User: The target is profilin from Eurotiales.

Target sequence: MSWDGYLSQHIVGSGHVDKAIIIDQTGQAIWGKSSETQLSPEEMNKIAFAFNDSSNAEKEGITVEGRKYFFSKIDELDNIPVLHCAKGKEGIIAAKCSQSILVSHYPESSPVGTAIDFIQGQAKHLIANSL

Starting minibinder: QEEEEEEDEEDIRAAIENIREFLKYRRRKRRAARKREAEEAGEGGDEEEEEEEEEEDEEEREEEKYAMRNYEYYSKQNKQSMKELKKKAKKKQ

Predicted structure:
């Protein structure tokens, strides 16, 4: 299964998020995407950097596909750092894995708790495979 | 426009609730994880453990207050940005 297939079938197909992108942990390359989404090099880099120093994200928010989301928190549970940003009832959930960052968007119809649990579970799976 | 500004305010209010639910949910999950670790270590101390949990809960409440201040900061920044865009639109006419 390709990265694009994994993201579209397993992650977006779960119904908890409607877009997913996997990038390398330094924010310099896209490994795959669930759809024809456009994550710019600047957007990728800022997402990855937020895990190292969130001060700019706290001031400016995080932009994904040209849309600005308000920074909420980078929260670590079970040694998996998770970035949450909100725009209205929708948001961004990014989980830092071993070699990658799983970036997702959840729509207004998805409760944030179930979306974050699902993404954290996927991140655990990726980490278990050293990804 | 006034409809666009009302939608932005609704989005901001919804974002507050979104962030609050995220923080509350993660706090509950963290507390459950701490409980499991204490039980596996075989040292489920009674009073000392309760004091430790209360201290950690207070720390998490302080983090929630911090997150809400971040929202207030973004809300002010967003209003300032809209004022700047309005000024540019008037000058360009």
């Amino acid at each position: 299964m390709s990265w694009d297939g994994y993201l579209s079938q397993h992650i977006v197909g779960s119904g908890h998020v409607d877009k997913a992108i996997i990038i390398d942990q330094t924010g310099q390359a896209i490994w795959g995407k669930s759809s024809e989404t456009q994550l710019s090099p600047e957007e990728m880099n800022k997402i990855a950097f937020a895990f190292n120093d969130s001060s700019n994200a706290e001031k400016e928010g995080i932009t994904v596909e040209g849309r600005k989301y308000f920074f909420s928190k980078i929260d670590e549970l079970d040694n998996i750092p998770v970035l949450h940003c909100a725009k209205g009832k929708e948001g961004i959930i990014a989980a830092k894995c071993s070699q990658s960052i799983l970036v997702s968007h959840y729509p207004e119809s998805s409760p944030v708790g179930t979306a974050i649990d699902f993404i954290q579970g996927q991140a655990k799976h990726l980490i278990a495979n050293s990804l | 426009q006034e409809e666009e500004e009302e939608e932005d305010e609704e989005d901001i209010r919804a974002a507050i609730e979104n962030i609050r639910e995220f923080l509350k949910y993660r706090r509950r999950k963290r507390r459950a994880a701490r409980k499991r670790e204490a039980e596996e270590a075989g040292e489920g101390g009674d009073e000392e453990e309760e004091e430790e949990e209360e201290e950690e809960d207070e720390e998490e409440r302080e983090e929630e207050k911090y997150a809400m201040r971040n929202y207030e900061y973004y809300s002010k920044q967003n209003k300032q940005s809209m004022k700047e865009l309005k000024k540019k639109a008037k000058k360009k006419q």

None of these binders has been made or assayed, so every structure and binding effect is a prediction.

Round 1 makes the binder edits I12V, R30G and Y74N. What happens?

Expert: On the binder's first helix, I12 rests against target F70, while R30 forms a salt bridge with target D75 and touches L77. On the second helix, Y74 lies against target F70 and hydrogen-bonds to the backbone around K59. Predicted affinity decreases, and the variant has no reliable placement. Each edit trims a contacting side chain, so any of them could be responsible.

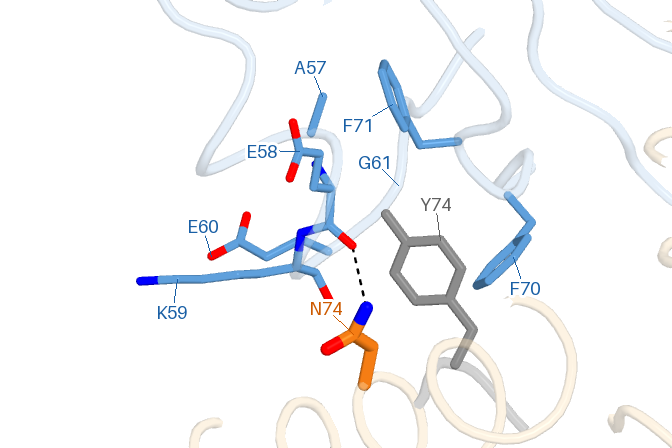
Binder edit Y74N near target K59 and F70, with the old side chain gray, the new one orange and target residues blue. Only one of the repeated predictions is pictured each time, with dashes for its possible hydrogen bonds; the text counts only contacts that most of the models share.

User: Round 2 returns to the start with F22L, Y25F and K29Y. How does it fare?

Expert: Binder F22 sits against target H84, V112 and I116. Binder Y25 covers target G113 and I116 and hydrogen-bonds to D117, which also pairs with binder K29. Computed binding goes down. No dependable pose emerges, but a poorer fit at position 22 or the loss of polar partners for target D117 might contribute.

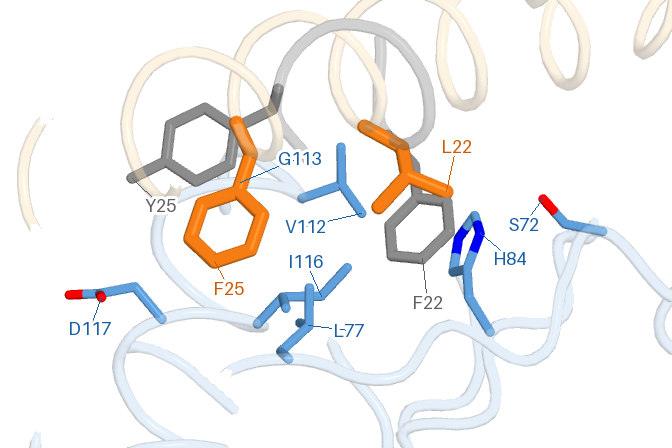
Binder edits F22L and Y25F beside target H84, V112, I116 and D117.

User: What about R30K with A67N in round 3?

Expert: Binder R30 reaches target D75 and L77, close to the positive K73, while binder A67 has no steady contact. The pair lowers predicted affinity and leaves the pose uncertain. Lysine keeps the charge, so arginine's reach and broad hydrogen-bonding group may matter, although A67N could also be responsible.

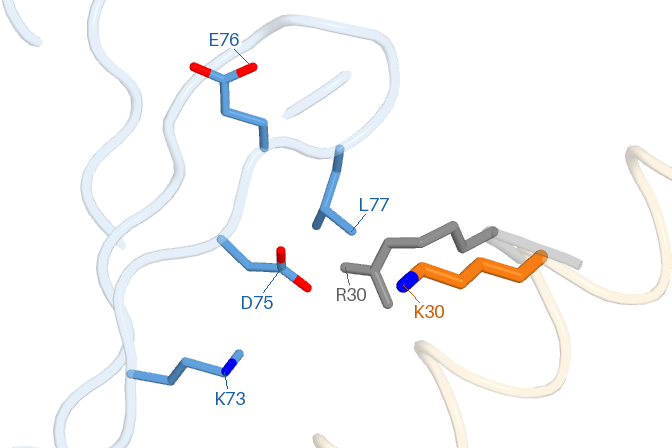
Binder edit R30K near target K73, D75 and L77.

User: Round 4 tries I19N alone. What follows?

Expert: Binder I19 nestles against target S72 and A86. With asparagine there, computed binding goes down. The new contacts cannot be read reliably, but a polar amide probably pays for shedding water in a spot that suits a hydrophobic side chain.

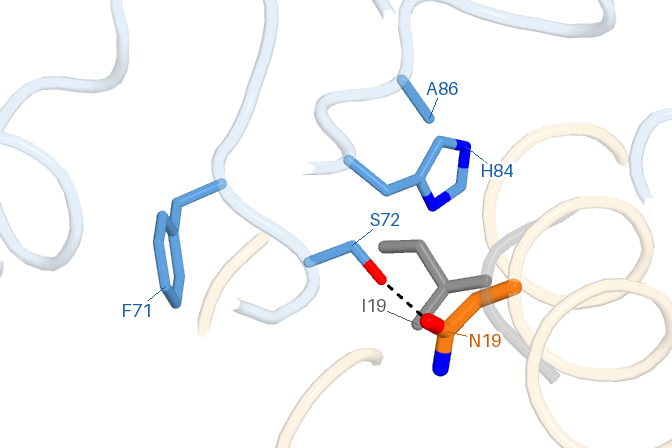
Binder edit I19N beside target S72 and A86.

User: And R30E in round 5?

Expert: This replaces the binder arginine that pairs with target D75 and leans on L77. Predicted affinity decreases, with no trustworthy pose. Glutamate might seem suited to nearby target K73, but it likely turns the attraction to D75 into repulsion.

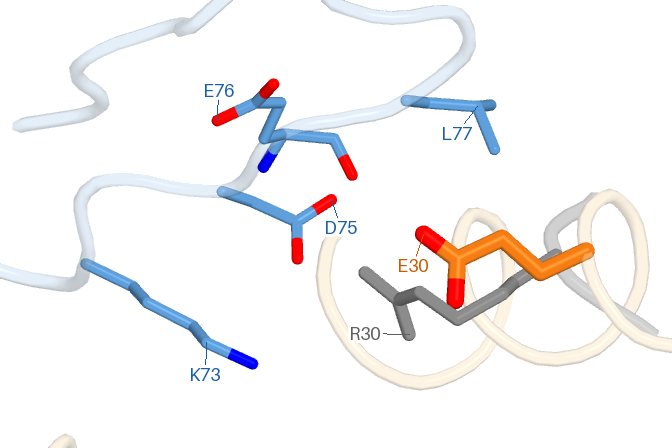
Binder edit R30E, laid onto the earlier design's pose, near target K73, D75 and L77.

User: Round 6 combines E21K and R30Q. What is the result?

Expert: Binder E21 only grazes target V112, whereas R30 has its salt bridge to target D75. Computed binding goes down, and the placement is unresolved. Neutral glutamine cannot supply that bridge, a plausible cause, though the effect of E21K is not separated out.

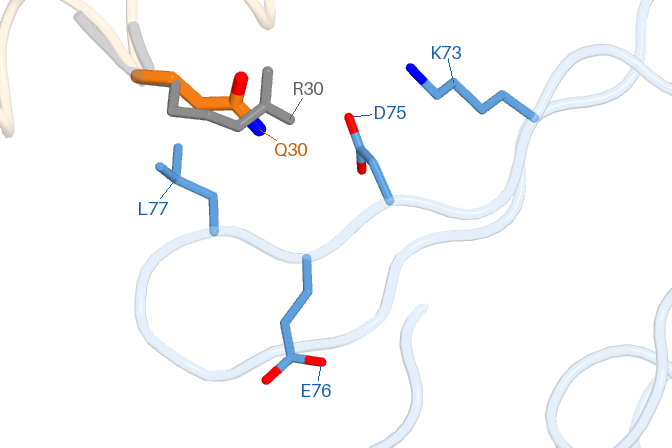
Binder edit R30Q beside target K73, D75 and L77.

User: How do E21S and Y73E do in round 7?

Expert: Binder E21 brushes target V112, and binder Y73 lies against target K59. Predicted affinity decreases, so the start remains the running best. No clear pose explains why. Glutamate could in principle pair with that lysine, but may be a poor substitute for a ring lying along it.

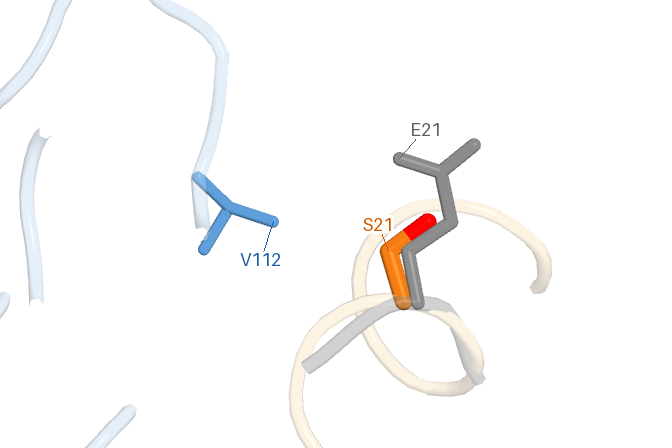
Binder edit E21S next to target V112.

User: Round 8 brings D11E and N70R. What do they do?

Expert: Binder D11 makes a backbone hydrogen bond with target G88, and binder N70 just reaches target E58 and F71. Computed binding goes up, and both edits enter the running best. Binder E11 now forms a salt bridge with target K87, while binder R70 lies against target E58 and F70 and hydrogen-bonds to the F71 backbone. Some packing by binder I12, I19 and L23 is lost. The longer side chains probably reach partners the shorter ones cannot, though neither edit can take the credit alone.

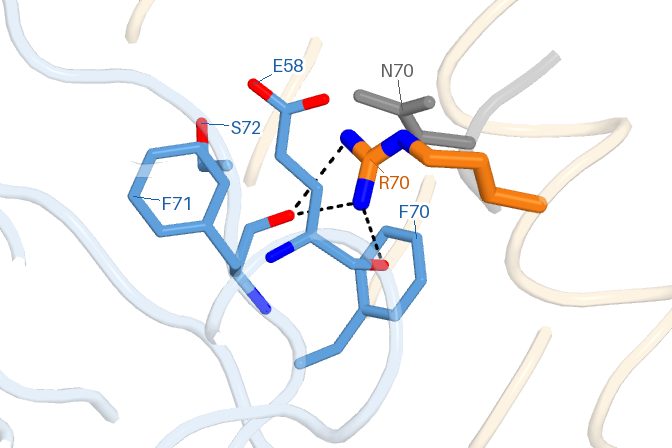
Binder edit N70R among target E58, F70, F71 and S72.

User: Round 9 adds L23R and Y71F to that design. What changes?

Expert: Binder L23 skims target K73, and binder Y71 rests on target F70. Predicted affinity stays about level, and neither edit is kept. Binder R23 gains contact with target K73 but brings like charges together, while binder F71 has no steady partner. The gains and costs may cancel.

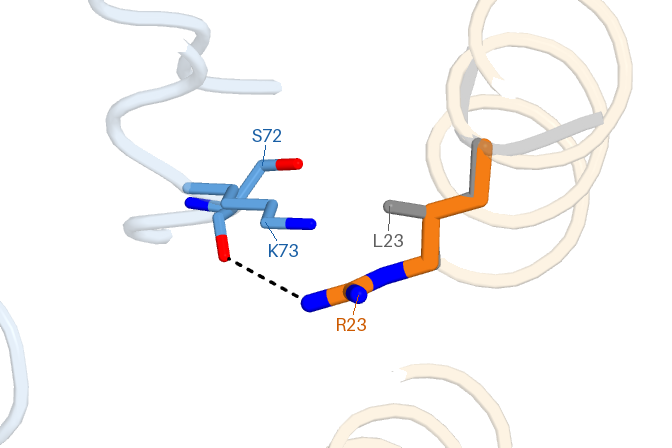
Binder edit L23R near target S72 and K73.

User: What comes of E11R, I19L and F22L in round 10?

Expert: Binder E11 pairs with target K87, I19 touches target F70 and S72, and F22 fits against target K73, D75, H84 and I116. Computed binding goes down sharply, leaving no credible pose. Arginine may repel target K87, and the leucines may fit poorly despite being hydrophobic, but these effects cannot be separated.

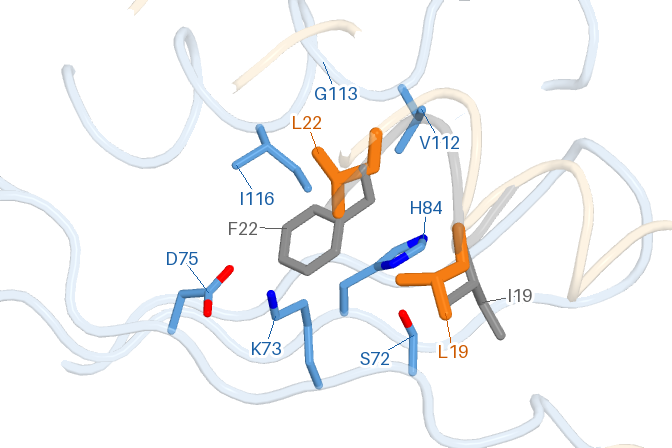
Binder edits F22L and I19L near target S72, H84 and I116.

User: Round 11 pairs N18E with F22L. How does that go?

Expert: Binder N18 hydrogen-bonds to target H84, Y106 and the backbone of G88 and E90, while binder F22 occupies the patch around target H84 and I116. There is a large decrease in predicted affinity, and the pose is uncertain. A longer, charged glutamate probably disrupts the asparagine's hydrogen bonds, and F22L may add to the loss.

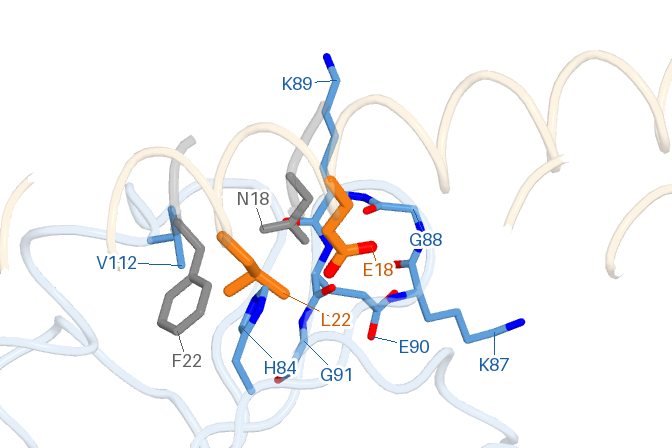
Binder edits N18E and F22L, laid onto the earlier design's pose, near target H84, G88, E90 and V112.

User: And I19S with K29N in round 12?

Expert: Binder I19 contacts target F70 and S72, and binder K29 bridges to target D117. Computed binding goes down. There is no reliable model of the new contacts, but these short polar residues presumably give up hydrophobic surface and a charge pair.

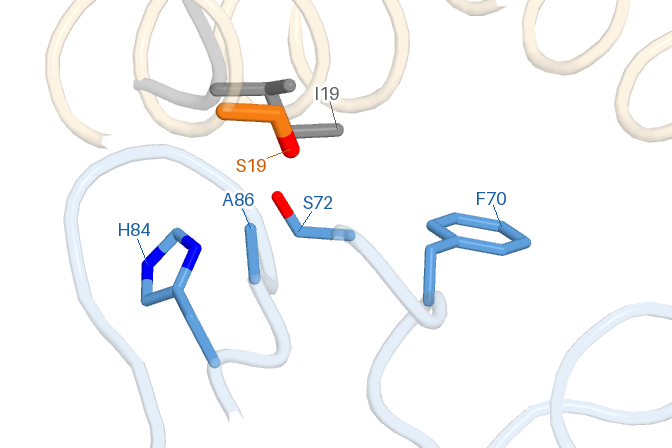
Binder edit I19S beside target F70, S72 and A86.

User: Round 13 tries E6K, A14L and A33N. What happens?

Expert: Binder A14 touches target G88, while binder E6 and A33 have no steady contacts. Predicted affinity increases greatly, making this the running best. Binder L14 spreads over target G88 and K89, N33 grazes target L77 and D78, and K6 still has no partner. Elsewhere, binder I12 and A15 regain target F70 as I19 loses it, and binder Y66 hydrogen-bonds to the target S72 backbone. Leucine covering more of the loop is a plausible reason, although it is not isolated.

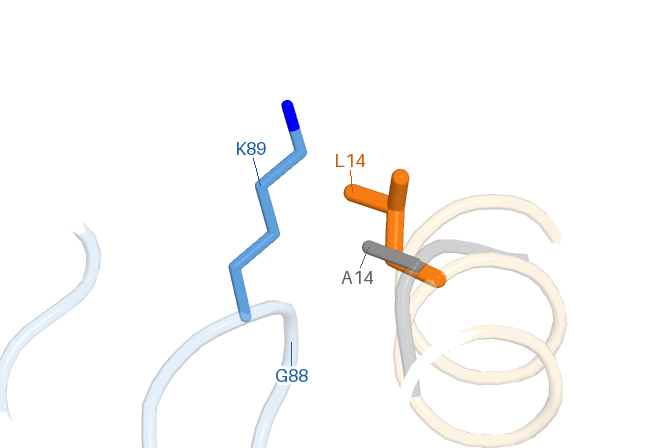
Binder edit A14L against target G88 and K89.

User: What does K29R do in round 14?

Expert: Binder K29 lies along target L77 and pairs with D117. Although the charge is conserved, computed binding goes down steeply. Binder R29 still touches target L77, but loses the salt bridge and sits near the positive target K124. Binder R30 also loses its hold on target E76 and L77. The bulkier group likely brings repulsion and disturbs its neighbour.

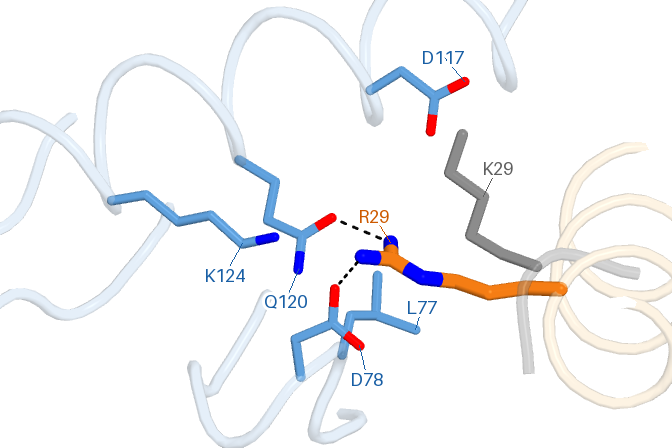
Binder edit K29R among target L77, D117 and K124.

User: Round 15 is A15G. How does it compare?

Expert: Binder A15 sits against target F70 and A86. Predicted affinity increases, and the edit joins the running best. Binder G15 only brushes target A86 and G88, but binder E11 gains packing against target K87, and N18 against target K89 and Y106. Other contacts disappear, including binder I12 with target F70 and the binder N18 hydrogen bond to target H84. Removing the methyl group may let the helix settle closer to the loop, outweighing glycine's usual cost to helix stability.

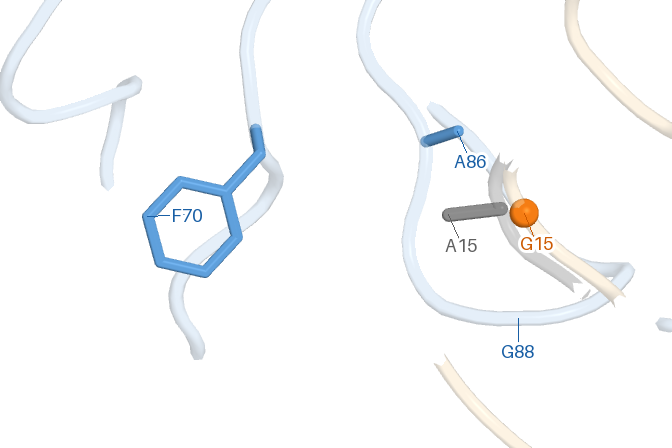
Binder edit A15G near target F70, A86 and G88.

User: What about F22M and Y25A in round 16?

Expert: Binder F22 touches target D75, H84, V112 and I116, and binder Y25 covers target G113 and I116 while hydrogen-bonding to D117. Computed binding is essentially unchanged, so the running best stands. Binder M22 keeps target H84, V112 and I116, whereas A25 touches only target G113. Binder K29 loses its salt bridge, and N33 gains a hydrogen bond to target D78. Flexible methionine seems able to stand in for the ring, and the new bond may offset the losses.

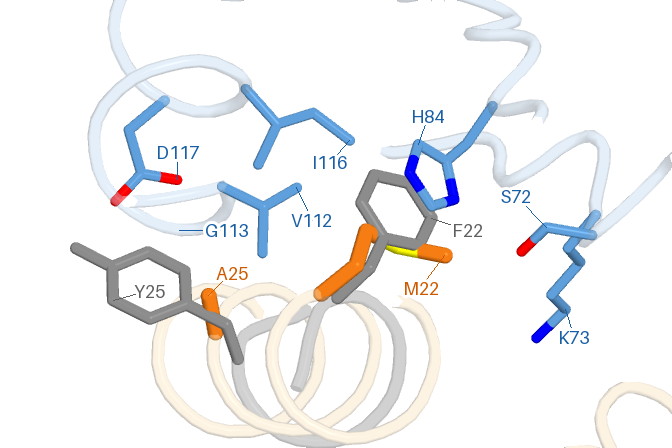
Binder edits F22M and Y25A beside target H84, V112, G113, I116 and D117.

User: Round 17 makes I19M and K29F. What is the effect?

Expert: Binder I19 rests on target S72 and A86, and K29 engages target L77 and D117. Predicted affinity decreases. Binder M19 keeps only target S72, F29 keeps only target L77, and Y25 lets go of target D117. New hydrogen bonds from binder N33 and Y71 apparently fail to compensate, and either edit could be responsible.

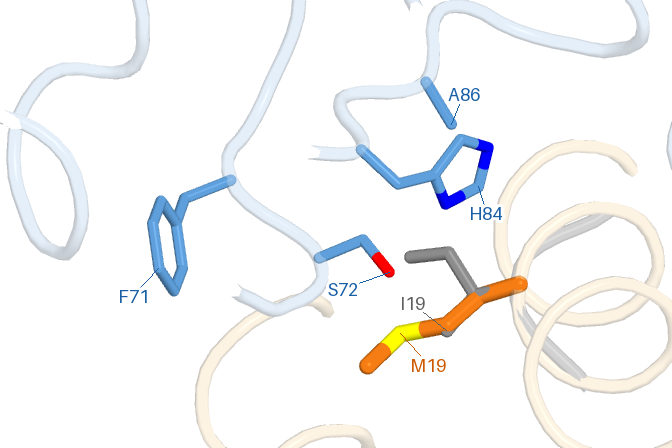
Binder edit I19M near target S72, H84 and A86.

User: And E21D in round 18?

Expert: Binder E21 makes only glancing contact with target V112. Computed binding holds roughly steady, and the edit is not kept. Aspartate touches the same residue just as lightly, so shortening this peripheral side chain probably matters little.

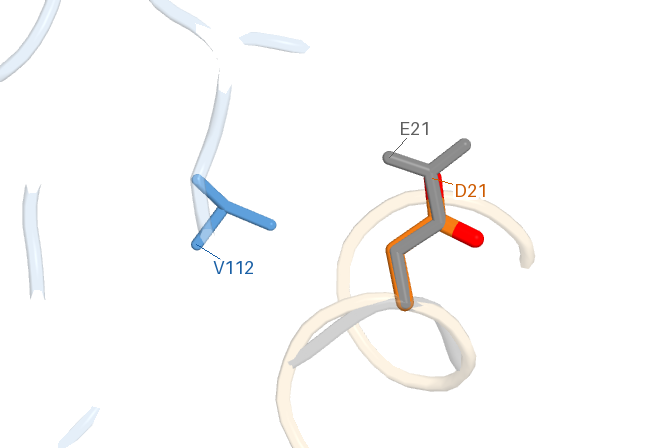
Binder edit E21D next to target V112.

User: Which design is best overall, and what does this target want from a binder?

Expert: It is the round 15 design: QEEEEKEDEEEIRLGIENIREFLKYRRRKRRANRKREAEEAGEGGDEEEEEEEEEEDEEEREEEKYAMRRYEYYSKQNKQSMKELKKKAKKKQ

It carries E6K, D11E, A14L, A15G, A33N and N70R. Its interface is confidently modelled, and its predicted affinity is far above that of the start.

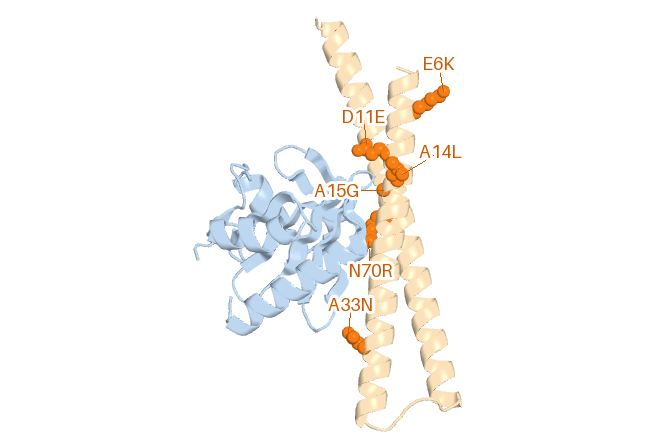
The whole final complex, with the target pale blue, the binder pale orange and side chains that differ from the start as orange spheres.

The predictions favor a first helix that fits closely against target A86 through E90. That means binder glutamate at 11 for target K87, leucine at 14 over the loop, glycine at 15, and asparagine at 18 for the target backbone and Y106. Of these, only the glycine's effect is isolated. Further along the binder, they favor isoleucine at 19, a large hydrophobic residue at 22 for target H84, V112 and I116, lysine at 29 by target L77 and D117, and arginine at 30 for target D75. Binder R26 also pairs with target D75, though it is never edited.

On the binder's second helix, the favored design has arginine at 70 reaching target E58, tyrosine at 71 on target F70 and A86, and tyrosine at 74 on target E58 and K59. Binder positions 21, 23, 25 and 71 appear to allow some variation.

The clearest binder edits to avoid are I19N, K29R and R30E, each of which lowers computed binding alone. Every combination that replaces I19, K29 or R30, or includes F22L, also lowers it, so matching charge or hydrophobicity is unlikely to be enough without a matching shape.